Mutations of an antibody Fv against a Sutterellaceae PIN domain DNA-binding protein

Target, the PIN domain protein (possibly a single domain of it): MSPQKIDLINYLEGARFIERPLSVPSCVLDTNVVLDILLFADKNTEPIQQLLASGQLLALGHYDTLYEFADVISRSQFKLTESQIKEKLHAWIKLHWLIKEPLPTVGYCKDHDDDKFFNLAHLCSAQYLISKDKKVLKAKGKAKRFGCIVIKPENLNL

Starting Fv: VH: QVQLVESGGGVVRPGRSLRLSCAASGFKFEFYNMNWVRQAPGKGLEWVAYIAAAFDAAYYRDSVKGRFTISRDDSKNTLYLQMNSLRTEDTAVYYCARDGEPKSERRPINFAMDVWGLGTTVTVSS VL: DIVMTQSPLSLSVTPGEPASISCRSSQSLQRTNVPPPLDWYLQKPGHSPQLLIYLGSNRFSGVPDRFSGSGSGTEYTLKISRVEAEDVGVYYCMQFLQFPRTFGQGTKLEIK

Predicted structure:
Amino acid sequence: MSPQKIDLINYLEGARFIERPLSVPSCVLDTNVVLDILLFADKNTEPIQQLLASGQLLALGHYDTLYEFADVISRSQFKLTESQIKEKLHAWIKLHWLIKEPLPTVGYCKDHDDDKFFNLAHLCSAQYLISKDKKVLKAKGKAKRFGCIVIKPENLNL
Amino acid sequence: QVQLVESGGGVVRPGRSLRLSCAASGFKFEFYNMNWVRQAPGKGLEWVAYIAAAFDAAYYRDSVKGRFTISRDDSKNTLYLQMNSLRTEDTAVYYCARDGEPKSERRPINFAMDVWGLGTTVTVSS
Amino acid sequence: DIVMTQSPLSLSVTPGEPASISCRSSQSLQRTNVPPPLDWYLQKPGHSPQLLIYLGSNRFSGVPDRFSGSGSGTEYTLKISRVEAEDVGVYYCMQFLQFPRTFGQGTKLEIK
């Protein structure tokens, strides 16, 4: 099942959209961290899972980050059925607060596929961008210029 | 009308099991984090367990960990508490409670227990 | 676990007079530039608990403005500017900085 066959717009009907000002901190989750939370229940994400579960930290999302998640979980290496993919897409929607505006196309990373996470964090003034990807972590100096801390999930303290 | 209704309480001997249910209506249950809170006769409130909406995470007070299991069935709008190896100190009224901000049915903000059920009574006596 | 200690445990108030309930946490609930994860609940006689105040100082929908919450660090206060007969019950603070979530012991408010 490819992302083009999935009508992602239908999942947006249940989505929560940002209303500002926020009373709690916000973050952007790299796709690898979302996979660790939703598919793998990775121990290194336990501290941020508690914050996300309790509402003390809000995860920000966008159609572009949803599309990447849908593309990744549809790959054969995850061996998910169509029913399981739908379940994880619903879980992704429940996890995130969404932005409707198109993302800027500013370059941050050598891998341009990762720029969307930085552009989302910048657009929303997110306090954190959470990733375990070395290329994303290496660009942390650029995120600091707009007040965003790029950090591994196991290292976050509020 | 937003509503939570608990059921499944009863009188049992120590060591036995009970399963509590909490039927939710009037809101999109699948988006809300949920709690069980109990109150022993003449005593204060005691938080028991919590389950996240978005992912497979559950949290328990230490005294019930390993004996109690919180779960949910979003297709039935129902929260559960499986209580095994019951002890006399588990005797209480059990409330289910919804986390979230009451201003938005489509956008729960999970800060406070804003909707409570009426409770169901569990009595564990020998 | 974070221990929440309320005082007084019992309070008798003449109608129309103010009341104040304190809640002390065993560790700071304060976070930088974020409201404290501290709620207040009221349980009226024979009823389920109801939310009064969330995130330290925010009144829940429908709660009269005579109720106010304040505090920081380890010290939090619920105030009722003019107590009414309908305010009778047991008041609880609760922290959600970390799991397990913990309540104070409760403060019983009665009318003199």

The modelled site on the target included helical residues I37, L38, Q49 to S54, K94 and L95, with loop residues R16, V24, P25, G55, Q56, N157 and L158. Structures and binding effects alike were computed, and none of these antibodies was made or assayed. Numbering is sequential along each chain, and binder residues are marked heavy or light. Each variant was built on, and compared with, the best design so far, called the incumbent.

Heavy F111Y, in CDR-H3, was predicted to bind worse than the starting Fv. Neither design could be placed reliably on the target, so no contact explained the cost of the added hydroxyl.

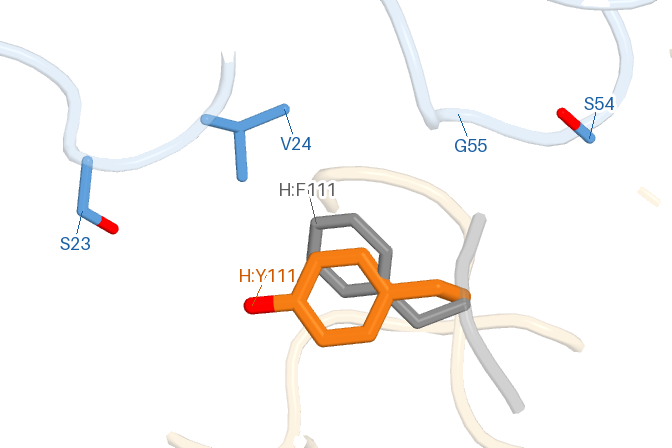
Heavy F111Y is shown with the old side chain in gray, the new one in orange, and target S23, V24, S54 and G55 in blue. Only one of the repeated predictions is pictured each time, with dashes for its possible hydrogen bonds; the discussion ignores those that don't recur across predictions.

Light L97N, in CDR-L3, was also a poorer predicted binder. A polar amide replaced a hydrophobic side chain, but the binding mode remained too uncertain to interpret, and the starting Fv stayed the incumbent.

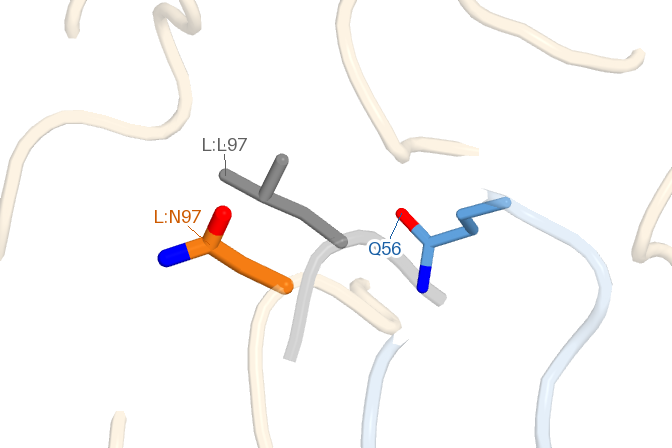
Light L97N is shown with target Q56.

Heavy F55W with light N33K/V34L was expected to be a far stronger binder and became the incumbent. The Fv now had a defined position on the target. In CDR-H2, heavy W55 lay against target I37, L38, Q49, L52, A53 and L95, a largely hydrophobic patch suited to a broad indole ring. In CDR-L1, light K33 met target L158 and light L34 met target P25. The tryptophan was a plausible contributor, but none of these mutations was tested alone.

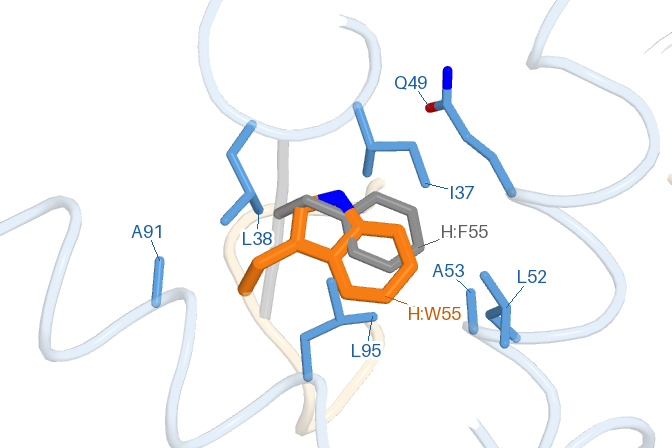
Heavy F55W is shown with target I37, L38, Q49, L52, A53, A91 and L95.

Heavy D99T was predicted to bind far worse. This CDR-H3 aspartate had made no consistent contact with the target, yet its replacement left the complex poorly defined. It may have supported the loop's shape in a way that a neutral, branched threonine could not.

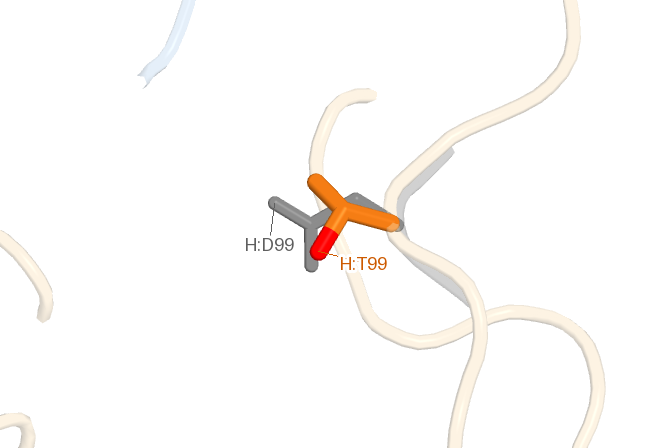
Heavy D99T is overlaid on the earlier design's pose, with no target residue near enough to draw.

Heavy N33I/Y59R was a much poorer predicted binder, with no dependable placement. In the incumbent, heavy N33 in CDR-H1 hydrogen-bonded to the backbone of target A53, and heavy Y59 in CDR-H2 rested against target Q50. An isoleucine side chain cannot make that bond, and arginine exchanges an aromatic ring for a flexible, charged group. Either change could have been responsible.

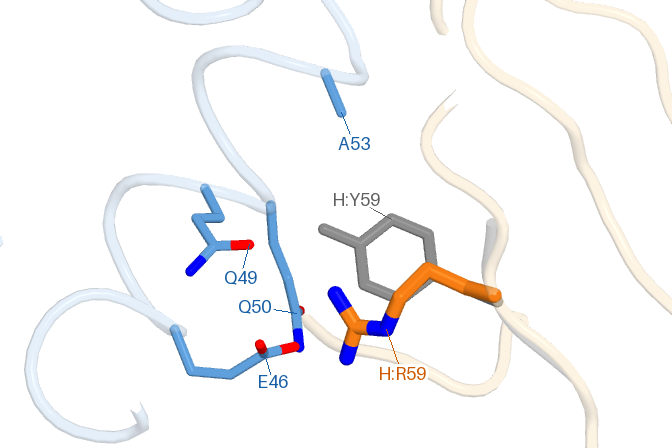
Heavy Y59R is overlaid on the earlier design's pose, with target E46, Q49, Q50 and A53.

Heavy A54V/D56E with light F96R was expected to be a far weaker binder, and its orientation was unresolved. Beforehand, heavy A54 had grazed target K94 and L95, heavy D56 had no regular partner, and light F96 in CDR-L3 lay against target Q56. Added bulk on both sides of heavy W55 may have interfered, as may the new charge in CDR-L3.

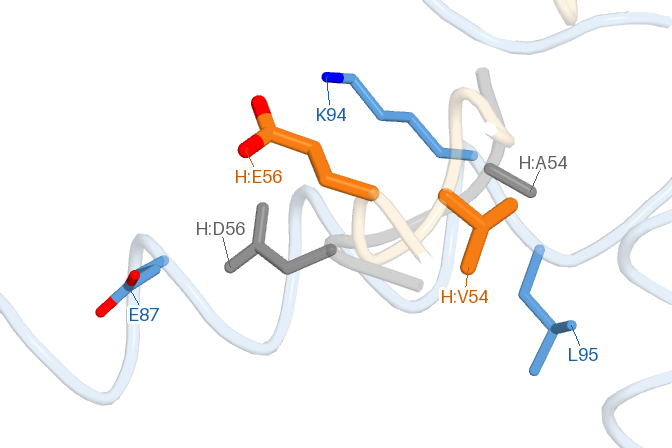
Heavy A54V/D56E is shown with target E87, K94 and L95.

Light L97F was predicted to bind better and was carried forward. Neither side chain engaged the target consistently, but light R31 in CDR-L1 gained contact with target L158. Since asparagine had fared worse here, albeit in the starting Fv, a large hydrophobic residue may have helped indirectly by positioning the light-chain loops.

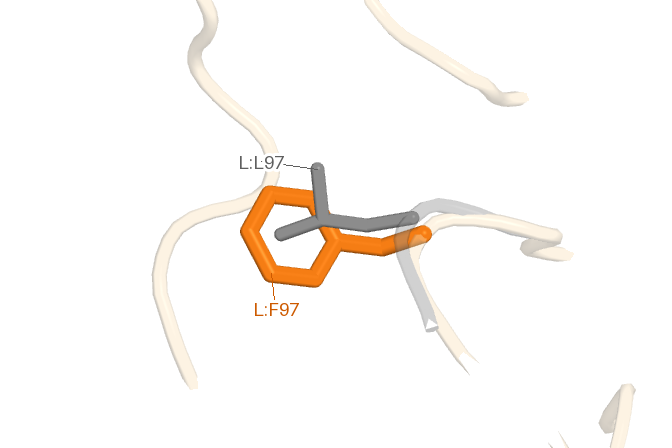
Light L97F is shown with no target residue near enough to draw.

Heavy I109P/F111Y with light F96I was a poorer predicted binder than the new incumbent. Heavy P109 kept the contact with target V24, heavy Y111 lay more firmly against target V24, G55 and Q56, and light I96 added a backbone hydrogen bond to target Q56. CDR-L1 changed partners, however. Light R31 exchanged target Q56 and L158 for L51 and N157, light L34 lost target Q56, and light K33 reached target Q127. The new contacts apparently did not make up for those lost.

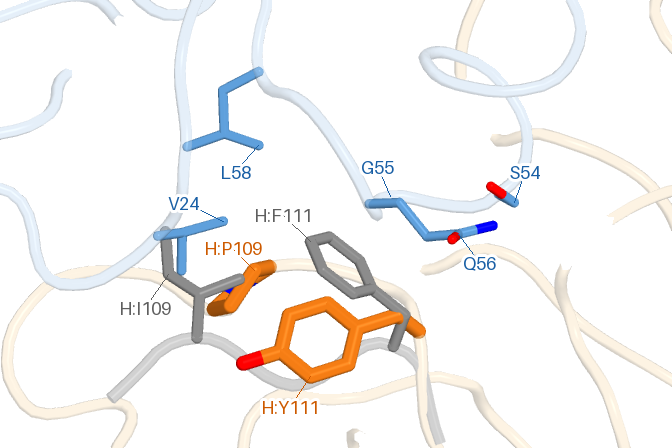
Heavy I109P/F111Y is shown with target V24, S54, G55, Q56 and L58, the old binder overlaid on the new pose.

Heavy A54I/I109M with light F96T was predicted to bind much worse. Heavy I54 reached target L95 as well as K94, while the neighbouring heavy W55 lost target L52. Heavy M109 gave up the contact with target V24, and light T96 held target Q56 by a backbone hydrogen bond in place of packing. Crowding of the tryptophan was one possible cause among these changes.

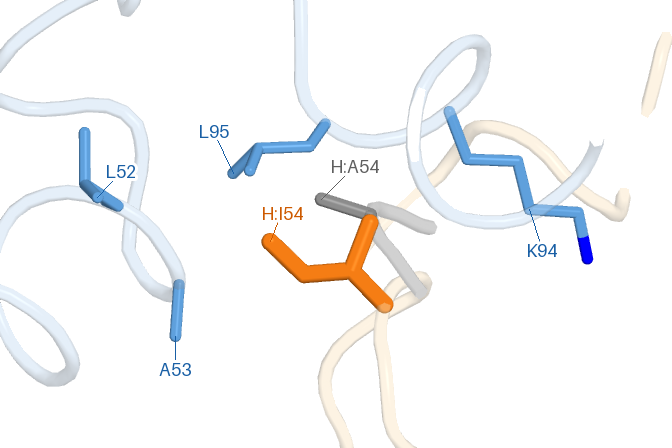
Heavy A54I is shown with target L52, A53, K94 and L95.

Light T32K/G56A was a better predicted binder and became the incumbent. Light T32 had only brushed target L158, whereas light K32 formed a backbone-to-backbone hydrogen bond with it. That bond did not use the lysine's charge, which suggested an effect on loop position. Light residue 56, in CDR-L2, had no persistent target contact before or after, although an indirect contribution could not be excluded.

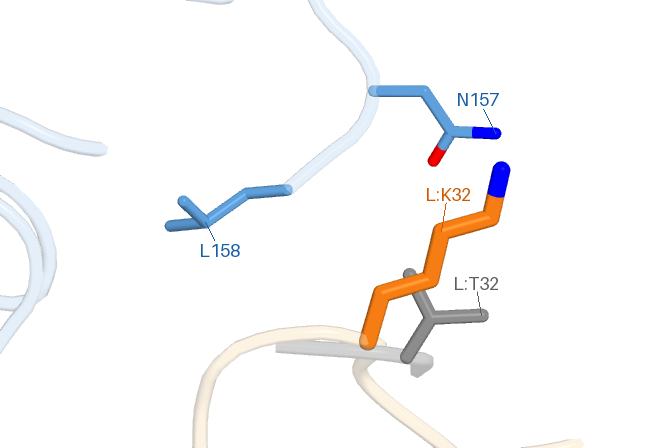
Light T32K is shown with target N157 and L158.

Heavy A52S/N110G was expected to be a much weaker binder. Heavy S52 still met target A53, heavy G110 gained marginal contact with target S54 and G55, and heavy P108 reached target V24. Losses were spread across the interface, as heavy Y59 left target Q50, heavy F111 left target Q56, and light K33 left target P25. This pattern suggested a shift in how the Fv was seated.

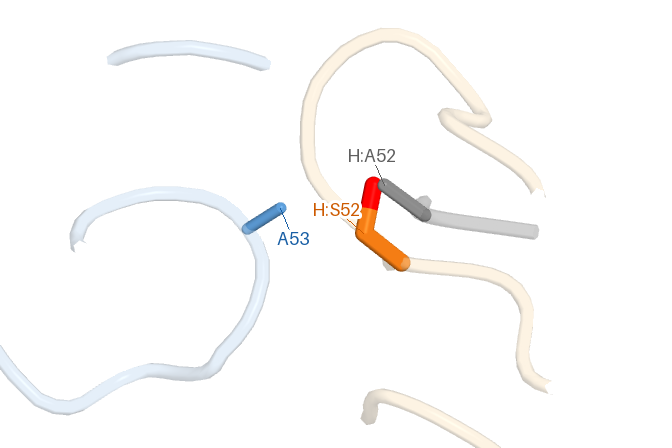
Heavy A52S is shown with target A53.

Heavy K103N, in CDR-H3, was predicted to bind about as well as the incumbent and was not kept. The lysine had no stable target partner, and the asparagine only skimmed target I18, L22 and S23, consistent with a peripheral position.

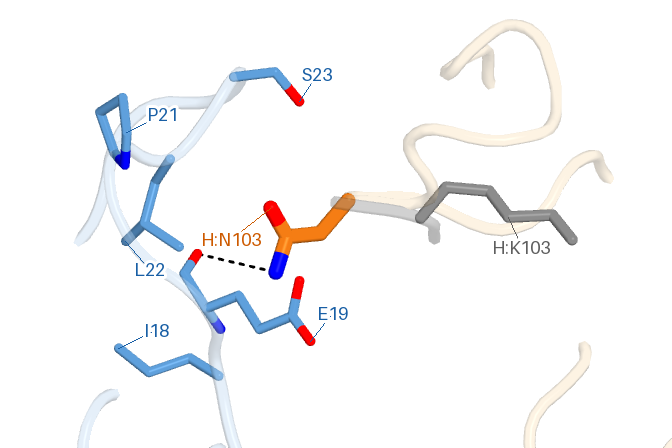
Heavy K103N is shown with target I18, E19, P21, L22 and S23.

Light F96N/Q98N left predicted binding essentially unchanged, and the incumbent stood. Light N96 lost the ring's packing against target Q56 but retained the backbone hydrogen bond to it. Light residue 98 remained in glancing contact with target Q50, and heavy K103 picked up target W97. The aromatic ring at light 96 therefore seemed dispensable in this setting.

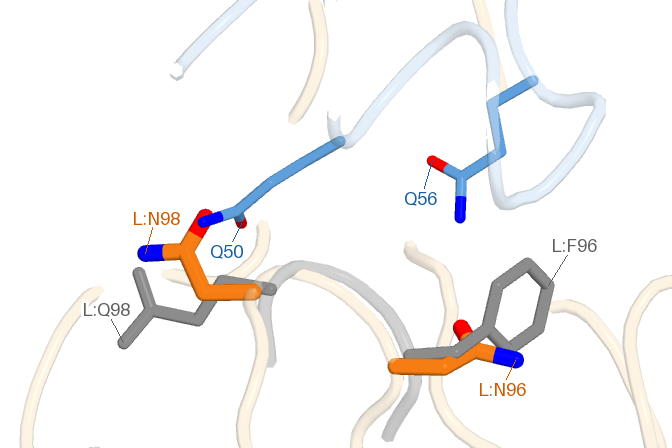
Light F96N/Q98N is shown with target Q50 and Q56.

Heavy Y59E with light L34V was a far poorer predicted binder and could not be positioned with confidence. Heavy Y59 had covered target Q50 and A53, while light L34 had bridged target P25 and Q56. Glutamate removed an aromatic surface and the return to valine shortened a hydrophobic side chain, so packing may have suffered in both chains.

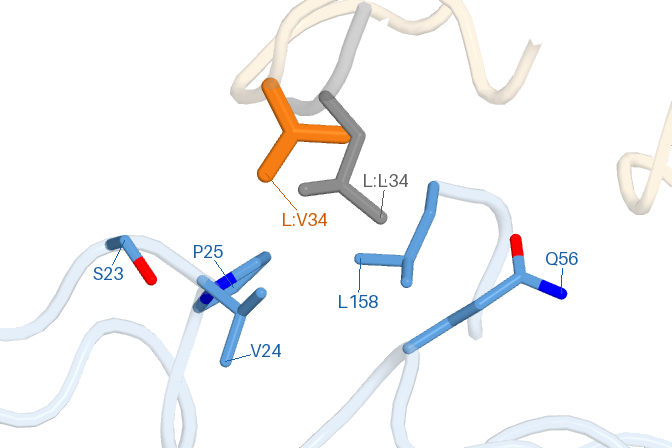
Light L34V is shown with target S23, V24, P25, Q56 and L158.

Light K32I/K33N was predicted to bind far worse. Light I32 lost the backbone hydrogen bond with target L158, and light N33 lost L158 while keeping only a faint contact with target P25. Light R31 also left target L158 and met target L51, and light P37 replaced light L34 against target Q56. Release of the target's C-terminal leucine by CDR-L1 was a likely explanation.

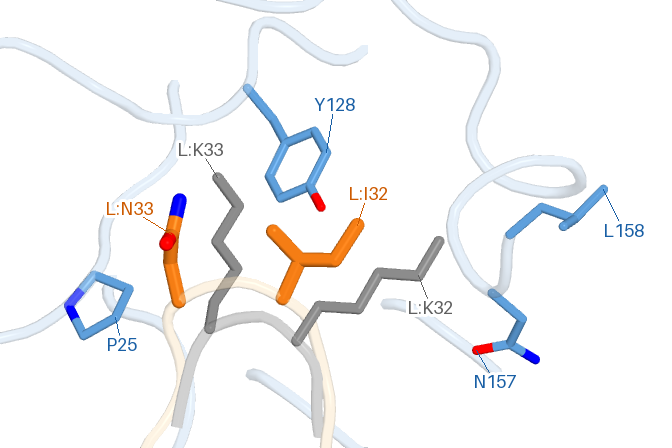
Light K32I/K33N is shown with target P25, Y128, N157 and L158.

Heavy A52S alone was expected to be a far weaker binder, so this mutation could have accounted for the earlier result with heavy A52S/N110G. Both alanine and serine lay against target A53, and the contacts did not explain the loss. A hydroxyl may have been costly to bury beside the target's methyl group.

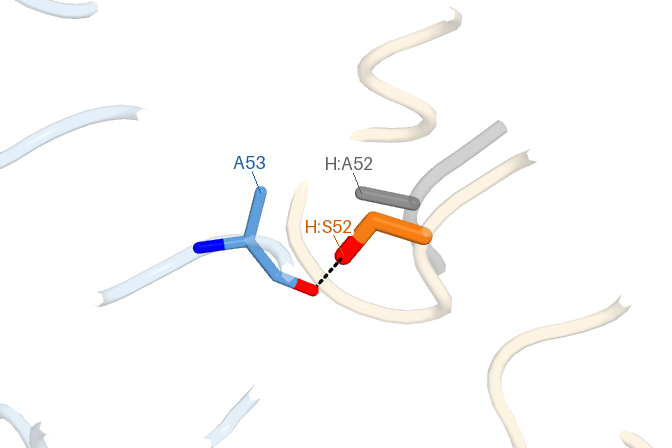
Heavy A52S is shown beside target A53.

Heavy A54K/E105D was a much poorer predicted binder. Heavy A54 had sat at the edge of target K94 and L95, whereas heavy K54 met target R16. The faint contact of heavy residue 105, in CDR-H3, moved from target E19 to P21 and S23. Heavy F31 lost target R16, heavy Y50 lost its packing with target A53, and light F96 lost its backbone bond to target Q56. The long lysine may have displaced the Fv, although its effect was not isolated.

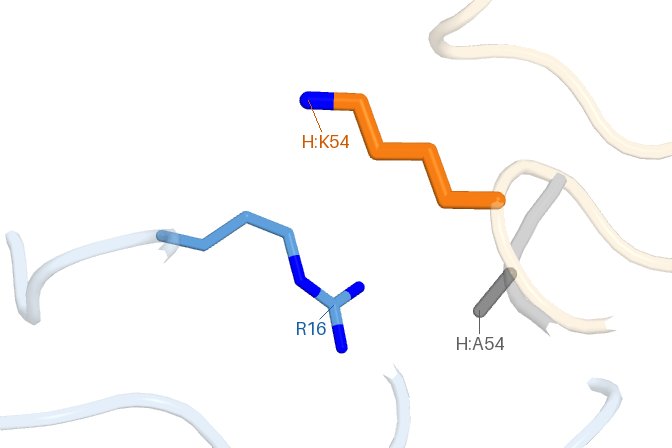
Heavy A54K is shown with target R16, the old binder overlaid on the new pose.

The best design overall carried heavy F55W and light T32K/N33K/V34L/G56A/L97F. It was predicted to bind far better than the starting Fv, with moderate confidence in its modelled interface.

Final Fv: VH: QVQLVESGGGVVRPGRSLRLSCAASGFKFEFYNMNWVRQAPGKGLEWVAYIAAAWDAAYYRDSVKGRFTISRDDSKNTLYLQMNSLRTEDTAVYYCARDGEPKSERRPINFAMDVWGLGTTVTVSS VL: DIVMTQSPLSLSVTPGEPASISCRSSQSLQRKKLPPPLDWYLQKPGHSPQLLIYLASNRFSGVPDRFSGSGSGTEYTLKISRVEAEDVGVYYCMQFFQFPRTFGQGTKLEIK

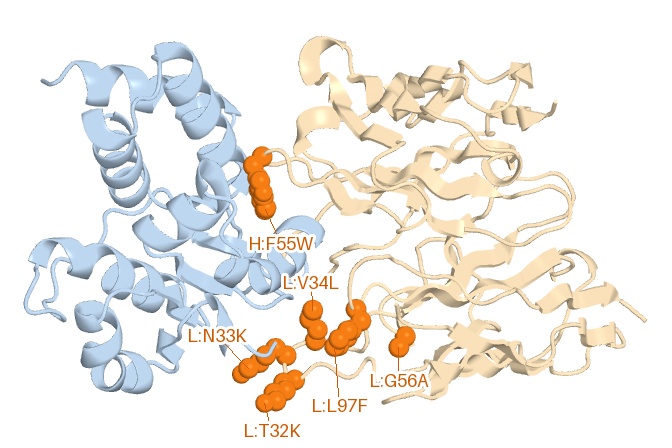
The final complex is shown with the target in pale blue, the binder in pale orange, and side chains that differ from the start as orange spheres.

On the heavy chain, the predictions favored a large aromatic, heavy W55, against the hydrophobic patch around target I37, L38, L52 and L95. Target A53 was closely surrounded, with heavy N33 and Y50 hydrogen-bonding to its backbone and with the small heavy A52 and aromatic heavy Y59 lying against it. Heavy F111 covered target V24, G55 and Q56, and heavy F31 met target R16.

On the light chain, they favored a CDR-L1 that held target P25, Q56 and L158 through the long side chains of light R31, K33 and L34 and the backbone of light K32. Light F96 and F99 added backbone hydrogen bonds to target Q56 and Q50, and phenylalanine was preferred at light 97, apparently as a support. The clearest changes to avoid were heavy A52S and D99T, followed by heavy F111Y and light L97N. Larger residues at heavy 54 and replacements of heavy N33, heavy Y59 or light K32 to L34 were also disfavored, though only in combination with other mutations.